# Design review: a nanobody against a DUF2262 domain

The target is a DUF2262 domain-containing protein from Planctomycetia.

Target sequence: MSSNLTLTVRGHTVRVLDGHYTSEGKPTSAAEQFAEKIIAKLPTIKKFATQQLLETFNDVWAEDEVDELTPEQFAANLTSPKIVLADELGAASIYFSDSDMFGGHLIDVWINKGKIADASLQG

Starting nanobody, numbered sequentially along the chain: QVQLVESGGGLVQPGRSLRLSCAASGYPISIFTNAWYRQAPGKQRELVASIGNLGSTNYADSVKGRFTISRDNGKNTVYLQMNSLKPEDTAVYYCNVGMGDYWGQGTQVTVSS

The two are predicted to dock like this:
Amino acid sequence: MSSNLTLTVRGHTVRVLDGHYTSEGKPTSAAEQFAEKIIAKLPTIKKFATQQLLETFNDVWAEDEVDELTPEQFAANLTSPKIVLADELGAASIYFSDSDMFGGHLIDVWINKGKIADASLQG
Amino acid sequence: QVQLVESGGGLVQPGRSLRLSCAASGYPISIFTNAWYRQAPGKQRELVASIGNLGSTNYADSVKGRFTISRDNGKNTVYLQMNSLKPEDTAVYYCNVGMGDYWGQGTQVTVSS
Repeated sequence: MSSNLTLTVRGHTVRVLDGHYTSEGKPTSAAEQFAEKIIAKLPTIKKFATQQLLETFNDVWAEDEVDELTPEQFAANLTSPKIVLADELGAASIYFSDSDMFGGHLIDVWINKGKIADASLQG
Repeated sequence: QVQLVESGGGLVQPGRSLRLSCAASGYPISIFTNAWYRQAPGKQRELVASIGNLGSTNYADSVKGRFTISRDNGKNTVYLQMNSLKPEDTAVYYCNVGMGDYWGQGTQVTVSS
């Protein structure tokens, strides 16, 4: 039986997909440990997204130099993280609000095999 | 506005290959998740493959090992290489470049003896 379980871990919303339940219908210890590891790495995750997306923001979305962002300003706009643990152990998406930098898209940082693998816009 | 042109569909025999293309204009698509979807008659549109900004990919189980999504950022174009085609792959294929509800008009793929 598939179900979505939402947790609060250190004040963060974590959504847990099918592969992370015990026989009692609770999140596995491994899923909770993975979520805590992701939360501890949020500053690094934001830095990664900034490194991948800032230049494109400044080149394409910023209308002139006064609208360009520094790395610190871009990272500060990555807000309201929502963590989704994927079915496969060690895989997750972290979705940030873009604070309207790109017109209201989500910023998805993809973790695969415990490592940050990608940062993309989704809408 | 983003404009999309999908091409490469056709009628082929089982076991053959096709390569779909989705050429986009307006904005660079690479920072968005780009995807191919398909819809067979009487079925819901389903995700076939997706590719992220740095090239991470995801595939529907039914196509793993047979289909490959790729992107040429210089041409602002996403591809779907479809190998070992089966009758079950018959559908209209749509690309979505991740900018909201911007869809191509679709390209028909028919796999039939």

All structures and outcomes described here are computed predictions, unverified by experiment.

## 1. I31L + L54P + G98F

Status of I31L + L54P + G98F: predicted affinity falls far below the starting design's. Originally, binder Ile31 rests among target Leu53, Thr56, Trp61, Phe102 and Leu121, while the backbones of binder Leu54 and Gly98 hydrogen-bond to target Asp118 and Gly123, respectively. Proline cannot donate a backbone hydrogen bond, but this mutant cannot be placed reliably, so the cause stays open.

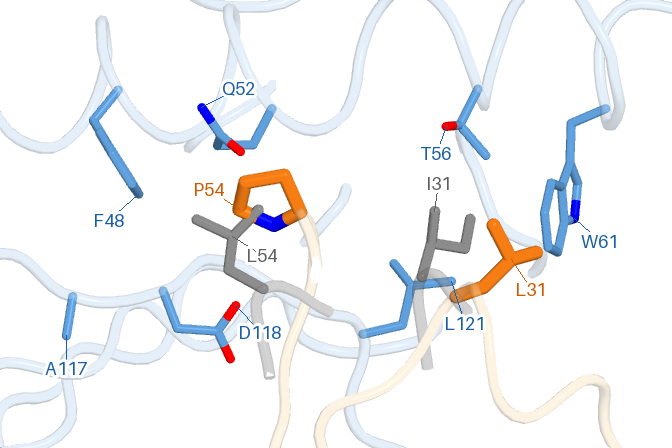
I31L + L54P near target Trp61, Asp118 and Leu121, with old side chains gray, new ones orange and target residues blue. Dashes in these pictures mark polar contacts in a single prediction; the discussion ignores those that don't recur across predictions.

## 2. G52R

If G52R is made, binding is likely to be better. The glycine in CDR2 only grazes the target. Arginine forms a salt bridge with target Asp108 and lies against Trp110 and Asp118, an acidic and aromatic patch well suited to a long, positive side chain. Although binder Ile31 loses touch with target Trp61 and Phe102, this mutant becomes the running best.

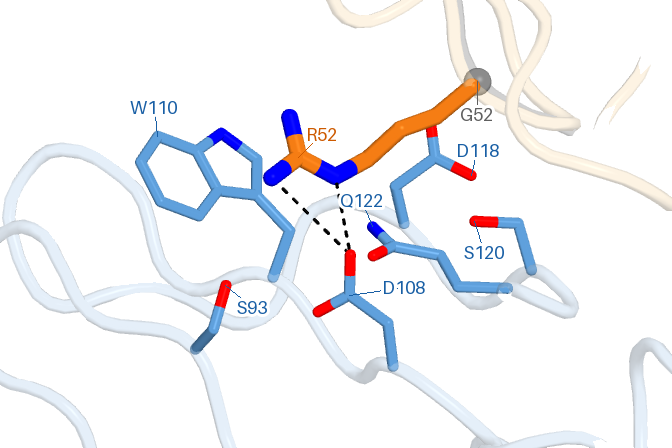
G52R beside target Asp108, Trp110 and Asp118.

## 3. I31V + R52Q + S56R

In the I31V + R52Q + S56R mutant, predicted recognition of the target is much poorer. Binder Val31 keeps the isoleucine's contacts. Binder Gln52 offers target Asp108 only a hydrogen bond, while Arg56 takes over the salt bridge and gives up serine's side-chain bond to target Asp118. Relocating the charge apparently does not compensate, though no mutation is isolated.

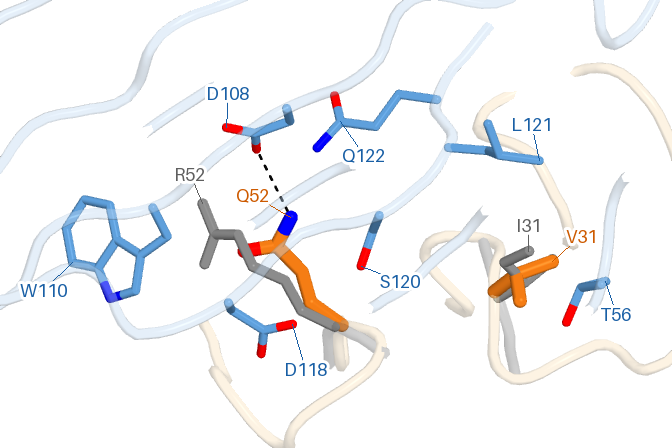
I31V + R52Q with target Thr56, Asp108, Trp110 and Leu121.

## 4. R52G + M99G + G100R

When introduced into the running best, R52G + M99G + G100R is predicted to impair binding. Binder position 52 loses its hold on target Asp108 and Trp110. In CDR3, residue 99 stays peripheral and Arg100 leans against target His105. The missing salt bridge is a plausible cause, but the other mutations may contribute.

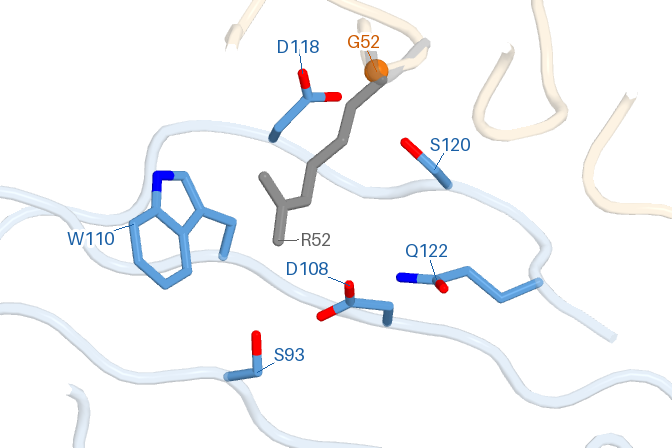
R52G near target Asp108, Trp110 and Asp118.

## 5. T33I

In our computational screen, T33I is predicted to strengthen binding. This CDR1 residue trades a hydrogen bond to target Ser120 for close contact with Ser120 and Gln122, keeping its backbone bond to Leu121. Binder Pro28 also settles against target Val60 and Trp61, although Gly55 and Ser56 lose their bonds to target Asp118. Filling space here seems more valuable than a hydroxyl. The mutant becomes the running best.

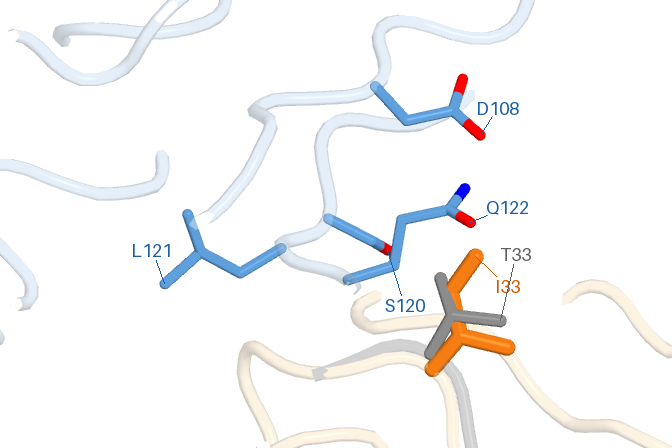
T33I beside target Ser120, Leu121 and Gln122.

## 6. F32T

Status of F32T: predicted affinity drops sharply from the running best. The binder's phenylalanine spans target Trp61, His105 and Leu121, whereas threonine reaches only Leu121. A small polar group probably leaves this largely aromatic surface uncovered.

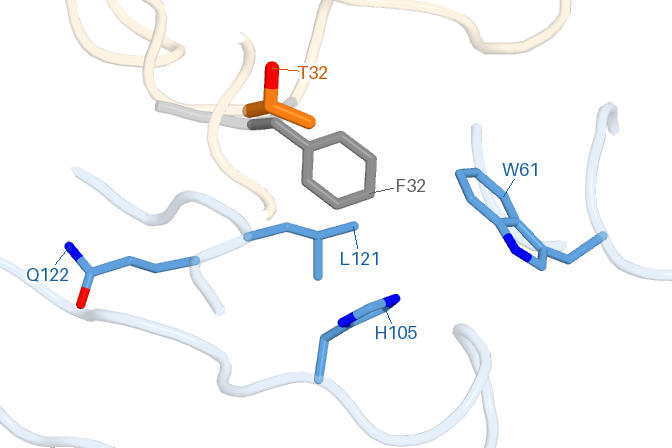
F32T near target Trp61, His105 and Leu121.

## 7. I33V

If I33V is made, binding is likely to be poorer. Valine keeps the backbone bond to target Leu121 and the contact with Gln122 but no longer covers Ser120. A salt bridge that binder Arg52 makes with target Asp118 in the running best also disappears. Isoleucine's extra carbon appears to matter.

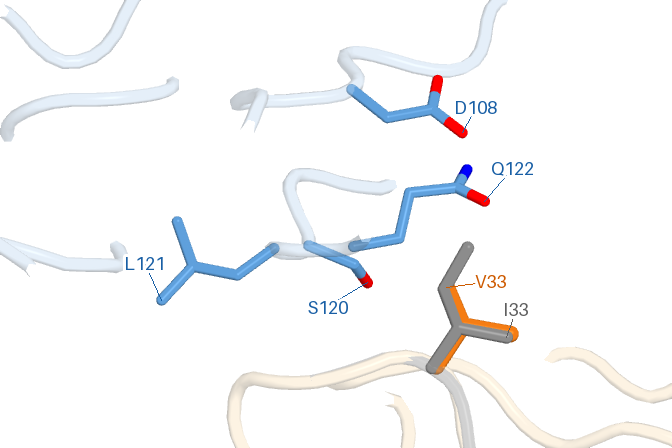
I33V beside target Ser120 and Gln122.

## 8. I33F

In the I33F mutant, predicted recognition is far poorer. Like valine, phenylalanine loses contact with target Ser120, and binder Arg52 again parts from its salt bridge with target Asp118. Added contacts between CDR3 and target His105 and Gln122 do not compensate. With smaller and larger residues both falling short, the site seems to select for isoleucine's shape.

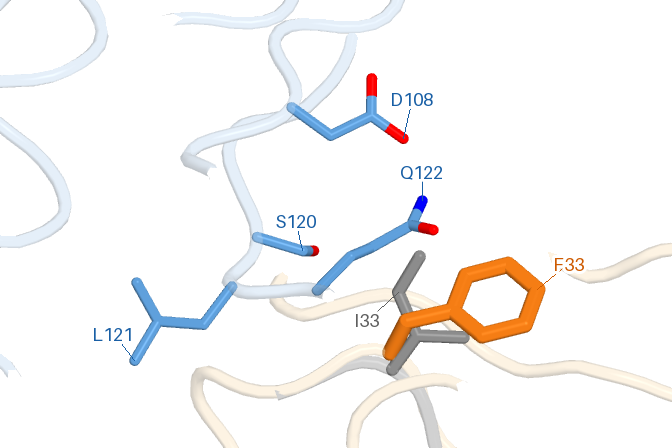
I33F with target Ser120, Leu121 and Gln122.

## 9. I31T

When introduced into the running best, I31T is expected to impair binding severely. Here binder Ile31 again reaches target Trp61 and Phe102. Threonine misses both, retaining Leu53, Thr56 and Leu121. It is shorter and more polar, probably a poor match for this mostly hydrophobic pocket.

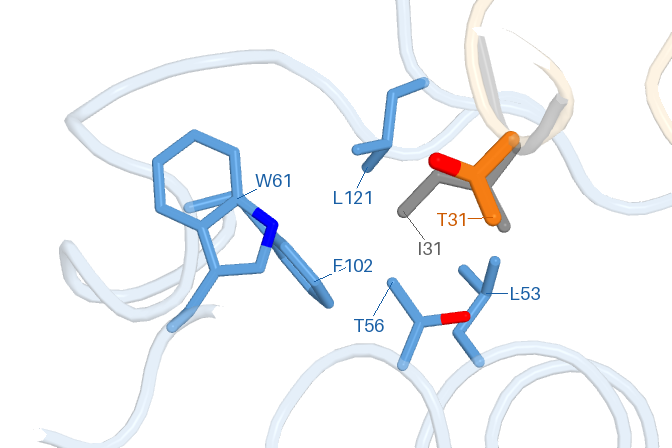
I31T among target Leu53, Thr56, Trp61, Phe102 and Leu121.

## 10. I31V + G55N + G98L

Our screen predicts that I31V + G55N + G98L weakens binding. Binder Val31 falls short of target Trp61 and Phe102, and Leu98 loses glycine's backbone bond to target Gly123. Binder Asn55, like the glycine it replaces, merely brushes target Asp118. Either loss could explain the decline.

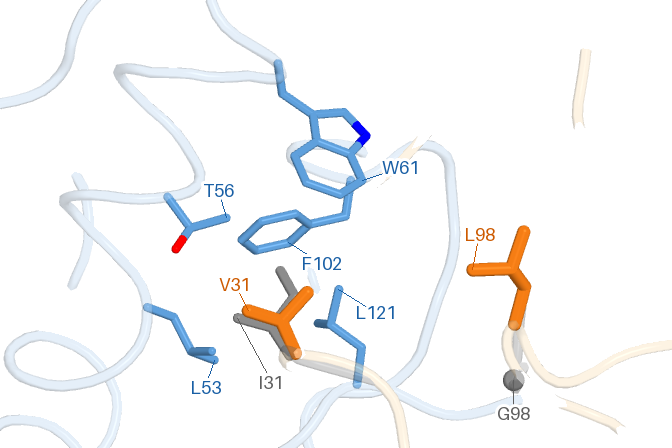
I31V + G98L, shown with target Leu53, Trp61, Phe102 and Leu121.

## 11. Y27G + R52N + L54F

Status of Y27G + R52N + L54F: predicted affinity is greatly diminished versus the running best. The mutations remove binder Tyr27 from target Val60 and Trp61, Arg52 from target Asp108 and Asp118, and Leu54 from target Gln52 and Asp118. The modelled complex is too uncertain to show what the replacements do.

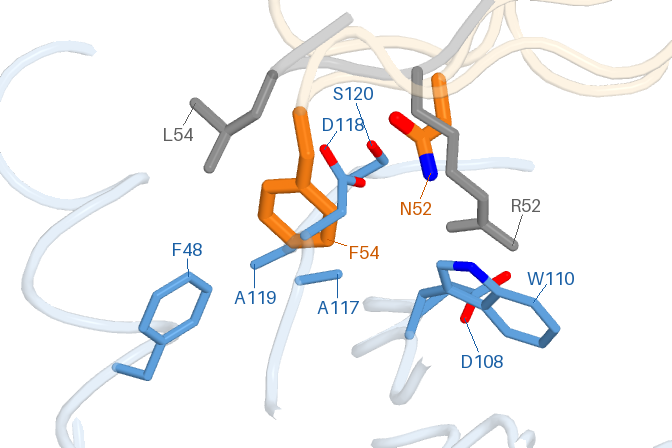
R52N + L54F laid onto the earlier design's pose, near target Phe48, Asp108, Trp110 and Asp118.

## 12. R52G

If R52G is made alone, binding is likely to be poorer. The salt bridges to target Asp108 and Asp118 vanish, along with the Trp110 contact. Binder Ile33, Leu54 and Ser56 pick up contacts without making good the loss, which supports a direct contribution from the arginine.

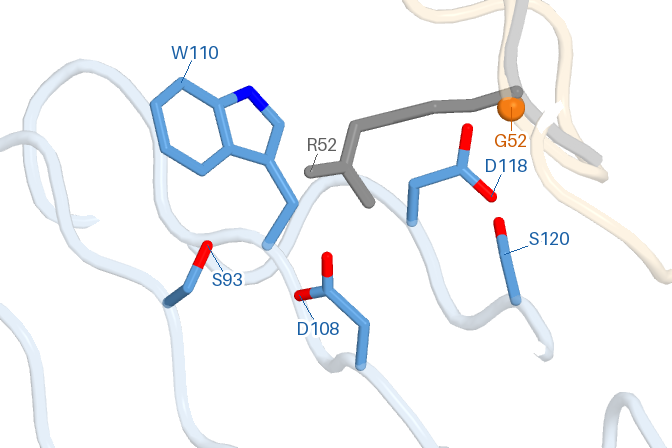
R52G facing target Asp108, Trp110 and Asp118.

## 13. L54Y

In the L54Y mutant, predicted recognition is much poorer. The binder's tyrosine keeps leucine's contacts with target Gln52 and Asp118 and adds a hydrogen bond to that glutamine. These contacts do not explain the drop, though the ring may be too bulky for the site.

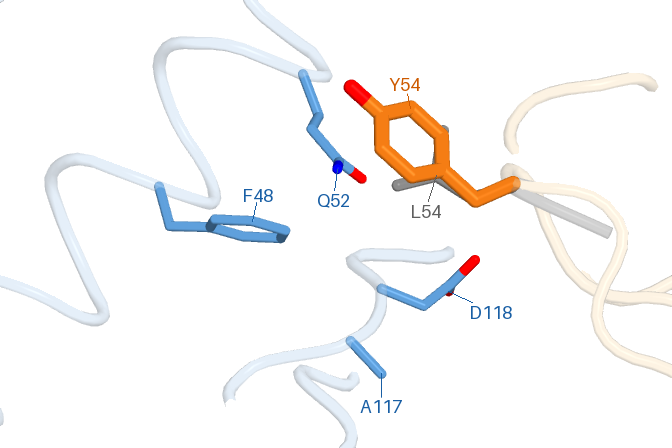
L54Y near target Phe48, Gln52 and Asp118.

## 14. F32N

When introduced into the running best, F32N is predicted to impair binding heavily. Asparagine, like threonine, keeps target Leu121 but loses Trp61 and His105. Binder Tyr27 gains a hydrogen bond to that histidine, while Arg52 loses its salt bridge to target Asp118. Both replacements point to a need for a large nonpolar ring.

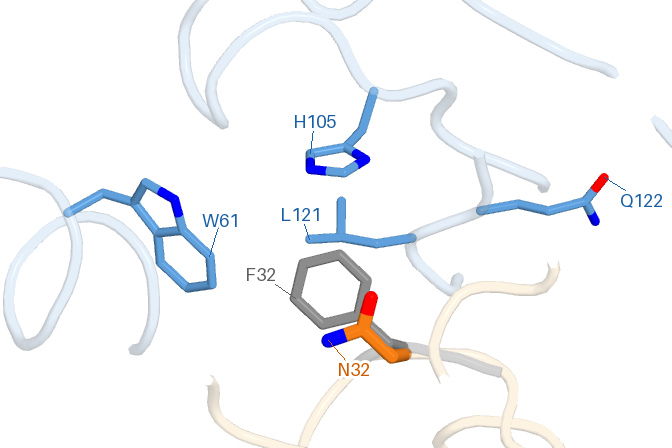
F32N beside target Trp61, His105 and Leu121.

## 15. I31L

In our screen, I31L is predicted to weaken binding greatly. Leucine preserves most of the pocket contacts, including target Phe102, but misses Trp61, and binder Tyr27 leaves target Val60. Since leucine matches isoleucine in size and is similarly hydrophobic, the position of the branch probably matters.

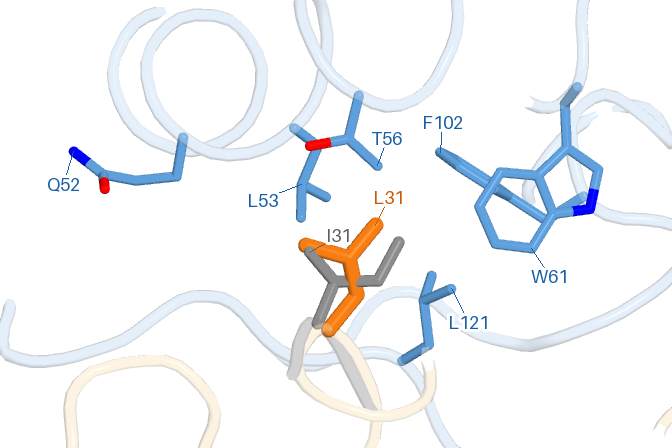
I31L among target Leu53, Trp61, Phe102 and Leu121.

## 16. S56W + G98Y + M99L

Status of S56W + G98Y + M99L: predicted affinity improves over the running best. Where binder Ser56 has no stable partner, tryptophan lies against target Trp110 and Ala117 and hydrogen-bonds to the alanine's backbone. Binder Tyr98 keeps the backbone bond to target Gly123 and covers Gln122, which Val97 now touches too. Binder Leu99 stays marginal, and Tyr27 loses its contacts. The rings plausibly bury more surface, though neither can take sole credit. All three mutations enter the running best.

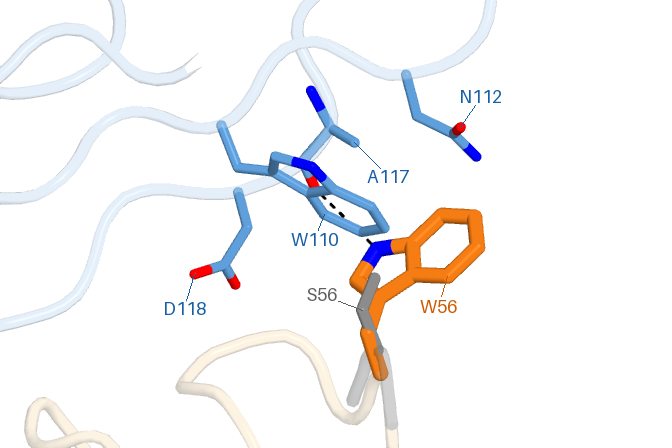
S56W beside target Trp110, Asn112 and Ala117.

## 17. Y98L

If Y98L is made, binding is likely to be poorer. Leucine loses both the contact with target Gln122 and the backbone bond to Gly123, and only skims His105. Binder Val97 also leaves target Gln122. Glycine and tyrosine both allow that backbone bond, so leucine may disturb how CDR3 sits.

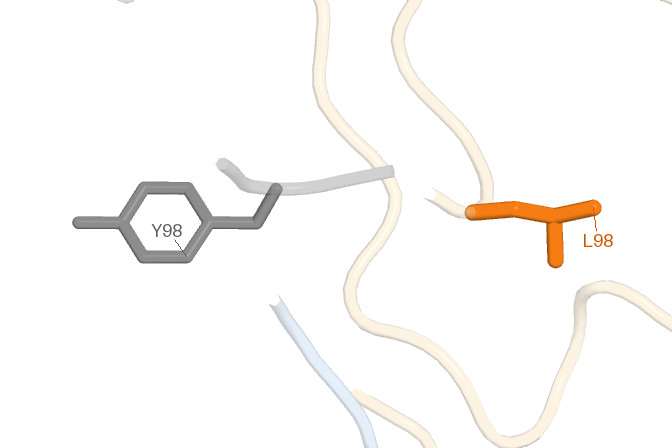
Y98L, with the old binder laid onto the new pose and no target residue close enough to draw.

## 18. W56H

In the W56H mutant, predicted recognition is essentially intact. Histidine reproduces the contacts with target Trp110 and Ala117, including the hydrogen bond to the alanine's backbone. A smaller ring with an NH group seems sufficient. The running best keeps its tryptophan.

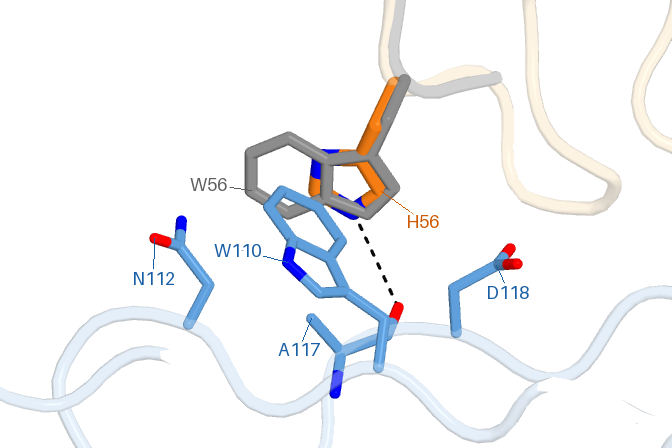
W56H beside target Trp110 and Ala117.

## What this target wants from a binder

The best design is mutant 16, carrying T33I + G52R + S56W + G98Y + M99L. It has a confidently modelled interface and is predicted to bind far better than the starting nanobody.

Final sequence: QVQLVESGGGLVQPGRSLRLSCAASGYPISIFINAWYRQAPGKQRELVASIRNLGWTNYADSVKGRFTISRDNGKNTVYLQMNSLKPEDTAVYYCNVYLGDYWGQGTQVTVSS

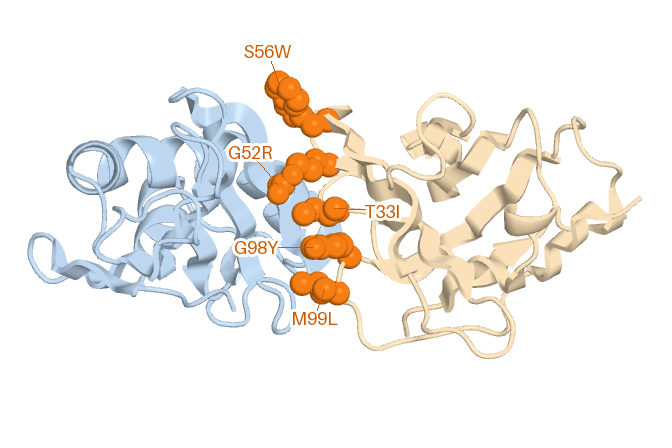
The final complex, with the target pale blue, the binder pale orange and side chains that differ from the start as orange spheres.

The predictions favor a closely fitted, hydrophobic CDR1. Binder Ile31 fills the pocket lined by target Leu53, Trp61 and Phe102, Phe32 covers target Trp61 and His105, and Ile33 lies over target Ser120. The backbones of both isoleucines bond to target Leu121.

In CDR2, they favor arginine at 52 for target Asp108, Asp118 and Trp110, leucine at 54, and tryptophan or histidine at 56 for target Trp110 and Ala117. In CDR3, they favor tyrosine at 98, covering target Gln122 while its backbone bonds to Gly123.

They argue against threonine or even leucine at binder position 31, small polar residues at 32, valine or phenylalanine at 33, losing the arginine at 52, tyrosine at 54 and leucine at 98.